# Nanobody mutations at the interface with TsaE

The target was the tRNA threonylcarbamoyladenosine biosynthesis protein TsaE from Spirochaetota.

Target sequence: MNKSFISKSVEDTFNIGKSLATDVKPGDVFLISGSLGAGKSVLIRGIAYGLGVEEDLPSPTYTLVNEYSGKYKIYHFDFYRVEDPYELYEIGFEEYIYSDAVSFIEWPSKCGDMTPVDAIVVEINLRGDEREIHITWKK

Starting nanobody (numbered sequentially, not by an antibody scheme): EVQLVESGGGLVQAGGSLRLFCAASGFSLSGYNIAWLRQAPGKRREWVALINPRGKPYYADSVKDRFTISRDNAKNTVSLQMNSLKPEDTAIYFCARPISVFETLWGQGTQVTVSS

Computed backbone of the complex, before any changes:
Amino acid sequence: MNKSFISKSVEDTFNIGKSLATDVKPGDVFLISGSLGAGKSVLIRGIAYGLGVEEDLPSPTYTLVNEYSGKYKIYHFDFYRVEDPYELYEIGFEEYIYSDAVSFIEWPSKCGDMTPVDAIVVEINLRGDEREIHITWKK
Amino acid sequence: EVQLVESGGGLVQAGGSLRLFCAASGFSLSGYNIAWLRQAPGKRREWVALINPRGKPYYADSVKDRFTISRDNAKNTVSLQMNSLKPEDTAIYFCARPISVFETLWGQGTQVTVSS
Repeated sequence: MNKSFISKSVEDTFNIGKSLATDVKPGDVFLISGSLGAGKSVLIRGIAYGLGVEEDLPSPTYTLVNEYSGKYKIYHFDFYRVEDPYELYEIGFEEYIYSDAVSFIEWPSKCGDMTPVDAIVVEINLRGDEREIHITWKK
Repeated sequence: EVQLVESGGGLVQAGGSLRLFCAASGFSLSGYNIAWLRQAPGKRREWVALINPRGKPYYADSVKDRFTISRDNAKNTVSLQMNSLKPEDTAIYFCARPISVFETLWGQGTQVTVSS
């Protein structure tokens, strides 16, 4: 199942995220790719808001993972700074993603073969001032 | 050349047991995360269990304490022992090796049917 959106603003990206919340199920893992400034954290905040999380979700670039509570337990990962796969082992990455929590992972290429099977793949591509957001649910 | 093949599916009565096997050819399983997933008719495929390269298992809450994943590196297989089966466990069961964000090696699937 695929969905595609065009976002014209930060507000659009947030509202797209909010609209996705109704499709979220326990244990879902979102792999969110895009360049710096593409809107990854804005999209995540939108989804989390739709799941009942009222606080902001700043990207945890230095801490690697932050935890929130809404309709589900939520983990937000940012692997921008990850250079050694051992870092994922050290934070107990497997314990987070193989749970009933909902996880959002920025910079997911850093996961390599630790990438969760059947994760939801999100790609945010720049188009001038606009963003193209493509979402693939694996069956 | 590189493939995963599932076996051991079948028809079983509620409360019964089945053991599924996932056999690899063209590569050694011993360095990889191997997962079992299942898909019931009309439902999204869902994760069931995973065993990591170090042999640590993880389970979905719906199967915890009933299912056991294990690895036999000498036979190049991963197995899923399924006990106390319920009608809601009826599904096609797949084994899989995650590779990257965009790539997963999948088996063909094996049908498990649990009758009441």

All structures and binding changes described here were predicted computationally, and none was measured in the laboratory.

## The CDR loops

The first variant carried N33Q in CDR1, where the binder's Asn33 had hydrogen-bonded to the backbone of target Asp113. Following this mutation, the complex showed improved predicted binding. Gln33 bonded instead to target Tyr98 and the Thr115 backbone, suggesting that the longer amide reached better-placed partners, although some CDR3 contacts were lost. This variant became the parent.

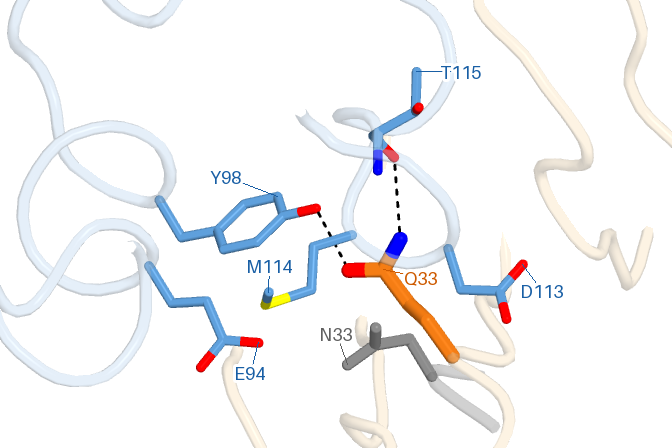
N33Q near target Tyr98, Asp113 and Thr115, with the old side chain in gray, the new one in orange and target residues in blue. In every panel, a dashed line is a polar contact in that particular model; the discussion ignores those that don't recur across predictions.

Y58L and F102Y were introduced together. In CDR2, Tyr58 had lain against target Glu94 and Glu95, hydrogen-bonding to the former, while Phe102 in CDR3 had rested on target Val121 and Glu123. The model suggested that the pair left binding essentially unchanged. Both replacements kept those packing partners, which may have mattered more than the hydrogen bonds lost at binder positions 58 and 33. The parent was retained.

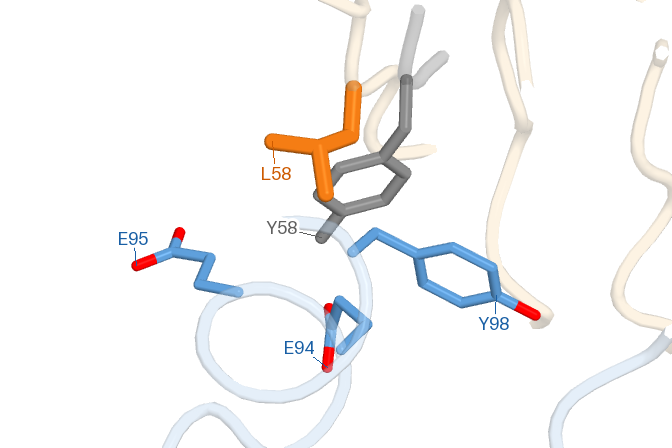
Y58L beside target Glu94, Glu95 and Tyr98.

S100A removed the hydroxyl from a CDR3 serine that had grazed target Thr115. The result was a predicted decline in binding, and the mutation was dropped. Ala100 brushed target Gly112 and Thr115. Binder Gln33 lost its bond to target Tyr98, but the previous variant had tolerated that loss, so the contacts did not explain the decline.

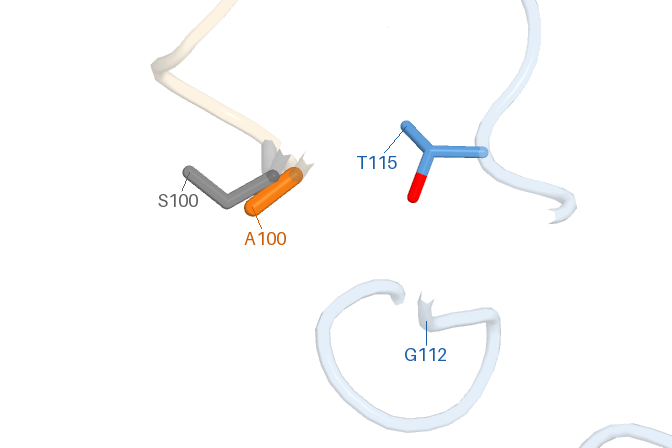
S100A beside target Gly112 and Thr115.

R54N shortened a CDR2 arginine that had lain against target Tyr86 and Tyr89. Relative to the parent, it made a far poorer predicted binder and was discarded. Asn54 had no persistent target contact. Arginine's long chain and flat, charged tip suit aromatic rings, and asparagine was probably too short to substitute.

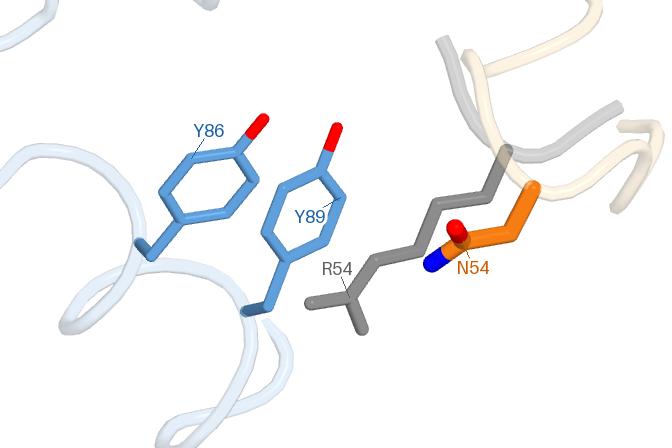
R54N near target Tyr86 and Tyr89.

## Around the target's Gly112–Asp118 loop

P98N replaced a CDR3 proline that had rested on target Thr115 and Val117. After this mutation, the modeled complex showed improved binding. Asn98 stayed against Thr115 and hydrogen-bonded to target Lys138 and the backbones of Asp113 and Thr115. Its amide probably satisfied exposed polar groups that the proline ring could not. The variant became the new parent.

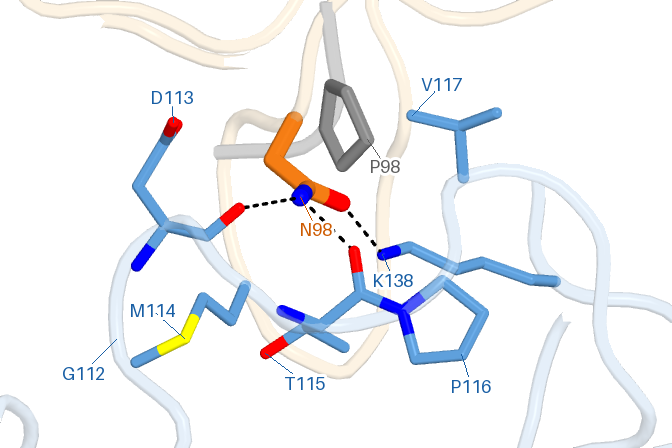
P98N among target Asp113, Thr115, Val117 and Lys138.

E103D shortened a CDR3 glutamate that had only lightly contacted target Lys138 and Lys139. The model suggested that this greatly loosened binding, and it was not kept. Asp103 made no stable contact, and backbone hydrogen bonds from binder Ser100 and Thr104 to those lysines disappeared. Despite preserving the charge, the shorter side chain may have unsettled the loop.

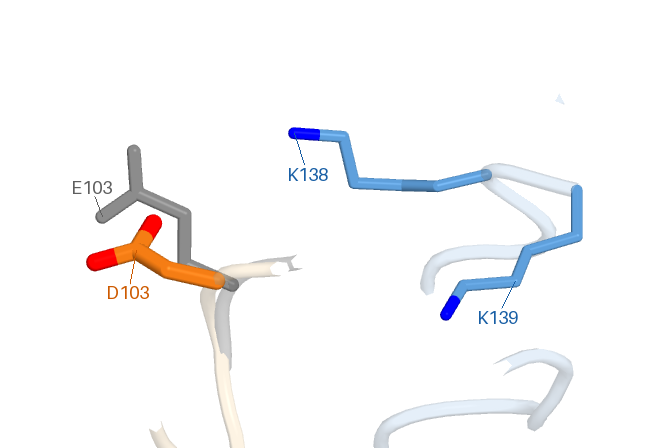
E103D near target Lys138 and Lys139.

P53A and P57I together replaced two CDR2 prolines, of which Pro53 had skimmed target Tyr89 and Pro57 had made no lasting contact. The pair yielded an improvement in predicted binding and was carried forward. Ala53 just reached target Asp113 and Ile57 stayed clear of the target, but binder Arg54 gained a salt bridge to Asp113. A less constrained loop may have repositioned the arginine, although neither mutation could be credited alone.

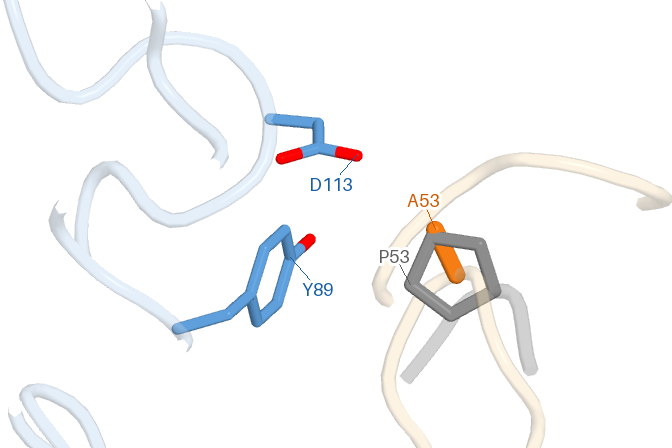
P53A near target Tyr89 and Asp113.

V101P altered a CDR3 valine nestled against target Leu31, Pro108 and Ser109. Compared with the parent, this variant was predicted to be a much poorer binder and was set aside. Pro101 made only glancing contacts, with target Leu31, Ser109, Thr115 and Val121. Proline probably fitted this largely nonpolar patch less well than branched valine, and may also have distorted the backbone.

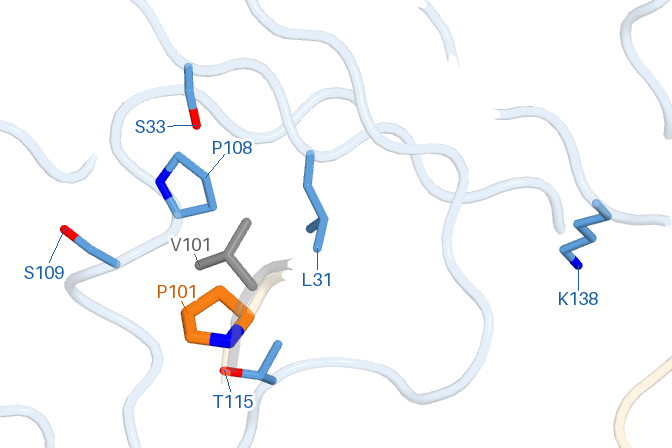
V101P near target Leu31, Pro108 and Ser109.

R97V changed an arginine at the base of CDR3 that had marginal contact with target Val117. With this mutation, the complex showed severely impaired predicted binding, so the parent stood. Val97 did not engage the target, and neighboring binder residues Ala96 and Asn98 lost packing against target Val117 and Thr115, respectively. The arginine may have supported the loop's shape, since its direct contact seemed too slight to explain the effect.

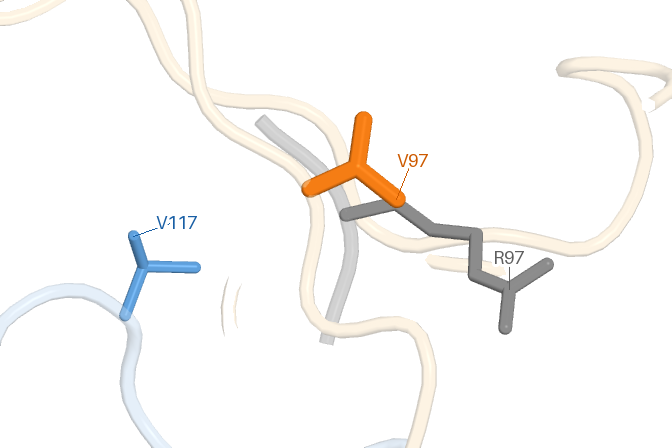
R97V near target Val117.

## The target's C-terminal region and acidic helix

F102D put a negative charge where binder Phe102 had rested on target Val121 and Glu123 and formed a backbone-to-backbone hydrogen bond with Lys139. The model suggested no appreciable change in binding, and the parent was kept. Asp102 preserved the Val121 contact and the backbone bond, despite lying near the like-charged Glu123. An aromatic ring therefore appeared dispensable.

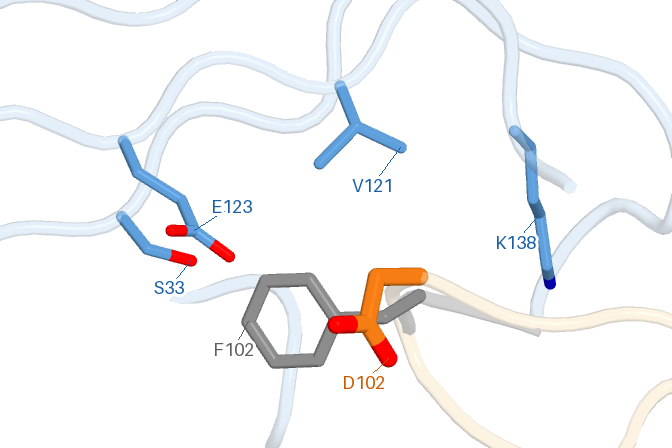
F102D beside target Val121, Glu123 and Lys138.

F102A cut the same side chain back to a methyl group. This brought a steep decline in predicted binding and was not adopted. Ala102 scarcely reached target Val121, and the backbone bond to Lys139 was gone. Given the tolerance for aspartate, the position seemed to need only enough side chain to hold the loop in place.

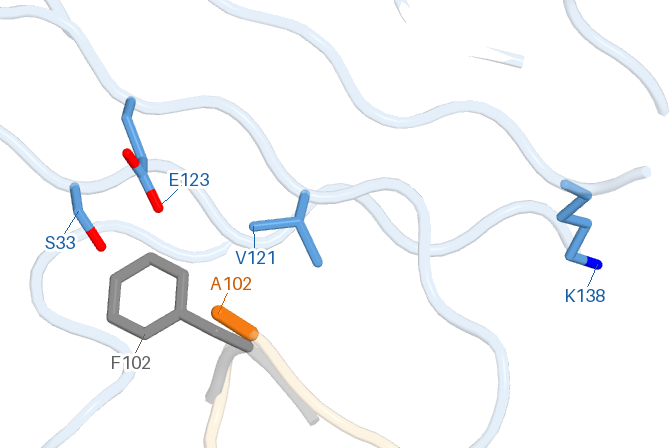
F102A beside target Val121, Glu123 and Lys138.

N52P and K56I were combined in CDR2, where Asn52 had hydrogen-bonded to target Glu94 and Lys56 had formed a salt bridge with Glu95. Together they made a poorer predicted binder than the parent and were dropped. Pro52 lay against target Tyr89, Ile56 had no consistent partner, and binder Arg54 lost its salt bridge to target Asp113. Nonpolar residues probably suited the acidic helix poorly, though the two effects could not be separated.

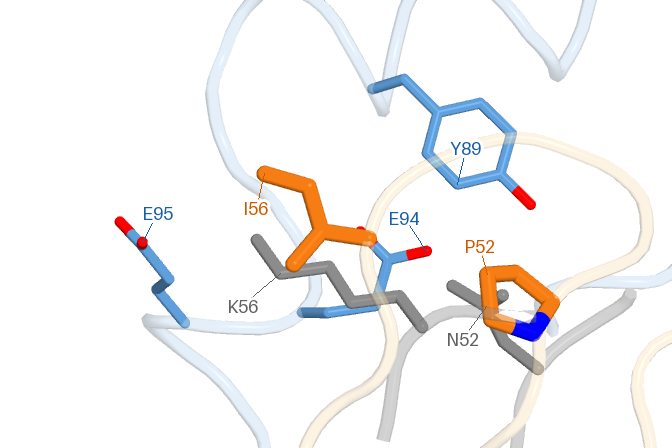
N52P and K56I near target Tyr89, Glu94 and Glu95.

Y58F removed the hydroxyl from binder Tyr58, which in this parent contacted target Glu94, Glu95 and Tyr98 and hydrogen-bonded to Glu95. Following the mutation, predicted binding was about the same, and the parent was retained. Phe58 kept all the packing, so the hydroxyl apparently added little, consistent with the earlier leucine variant.

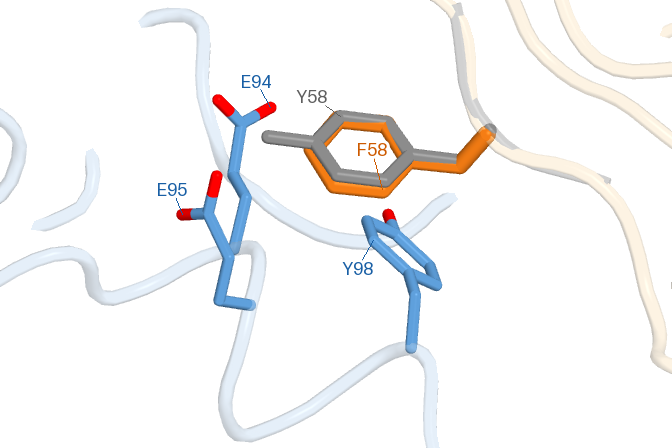
Y58F beside target Glu94, Glu95 and Tyr98.

F102Y, this time alone, added a hydroxyl to the binder ring lying on target Val121 and Glu123. The model indicated that binding was effectively unaltered, and the mutation was not kept. Tyr102 reproduced those contacts and the backbone bond to target Lys139, and its hydroxyl apparently found no useful partner.

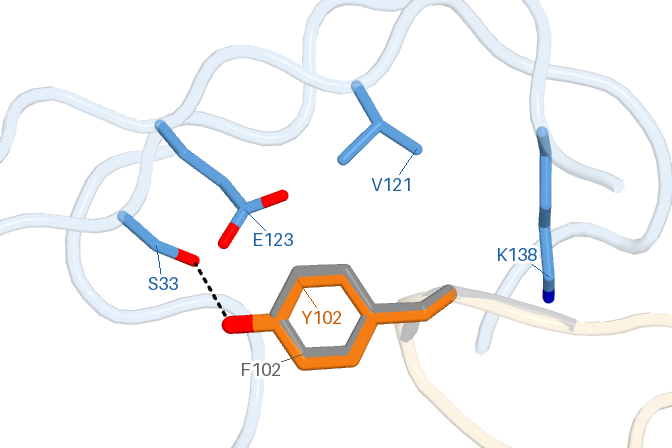
F102Y beside target Val121, Glu123 and Lys138.

F102L exchanged that ring for a branched aliphatic side chain. It produced no real shift in predicted binding, leaving the parent in place. Leu102 lost contact with target Val121 but kept Glu123 and the backbone bond to Lys139. That bond was shared by all the tolerated single mutations here, suggesting that it mattered more than any particular side-chain contact.

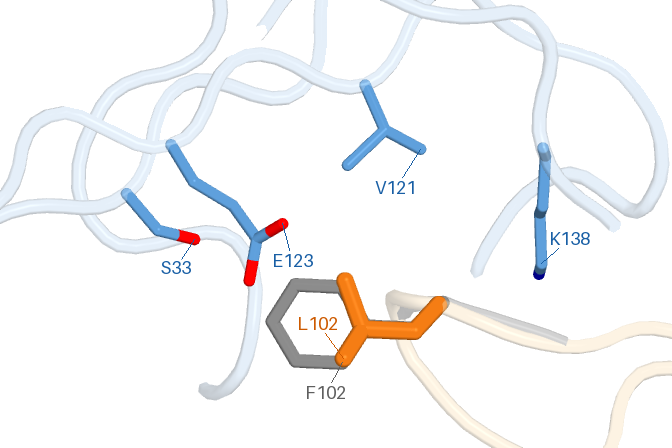
F102L beside target Val121, Glu123 and Lys138.

T104Y enlarged a CDR3 threonine that had rested on target Val117 and hydrogen-bonded to Lys138 and the backbones of Val117 and Lys139. Relative to the parent, the variant was a far poorer predicted binder and was discarded. Tyr104 lay against Val117 and Lys138, kept the Lys139 bond and gained one to the target Asp118 backbone, but lost threonine's other hydrogen bonds. Binder Ala96 and Trp106 also lost their packing, suggesting that the ring crowded the site.

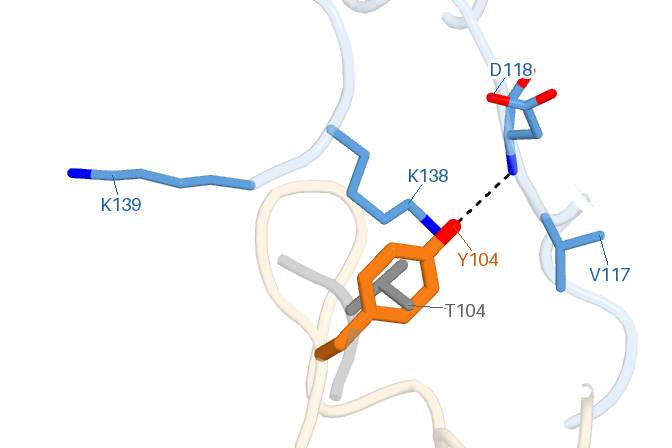
T104Y among target Val117, Asp118, Lys138 and Lys139.

## The interface as a whole

The best design carried N33Q, P53A, P57I and P98N. It was predicted to bind far better than the starting nanobody, with a confidently modeled interface.

Final sequence: EVQLVESGGGLVQAGGSLRLFCAASGFSLSGYQIAWLRQAPGKRREWVALINARGKIYYADSVKDRFTISRDNAKNTVSLQMNSLKPEDTAIYFCARNISVFETLWGQGTQVTVSS

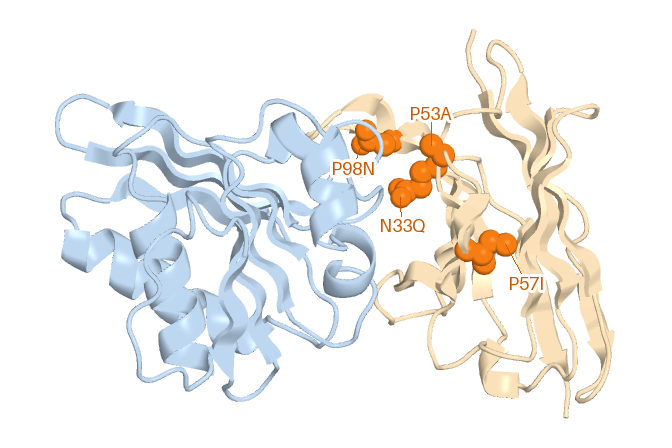
The final complex, with the target in pale blue, the binder in pale orange and side chains that differ from the start as orange spheres.

Against this target, the predictions favored amides at binder positions 33 and 98, able to hydrogen-bond to the target backbone around Thr115. In CDR2, they favored Arg54 between target Tyr89 and Asp113, polar Asn52 and basic Lys56 facing target Glu94 and Glu95, and a sizable packing residue at 58. The prolines at 53 and 57 were better replaced, at least as a pair.

In CDR3, the models favored branched Val101 against target Leu31 and Pro108, a residue larger than alanine at 102 that preserved backbone pairing with target Lys139, and compact, polar Thr104 between target Val117 and Lys138. They disfavored shortening binder Arg54, proline at 101, a bulky ring at 104 and joint nonpolar replacements at 52 and 56. They also argued against trimming binder Arg97, Ser100 or Glu103, even though these side chains had little direct contact with the target.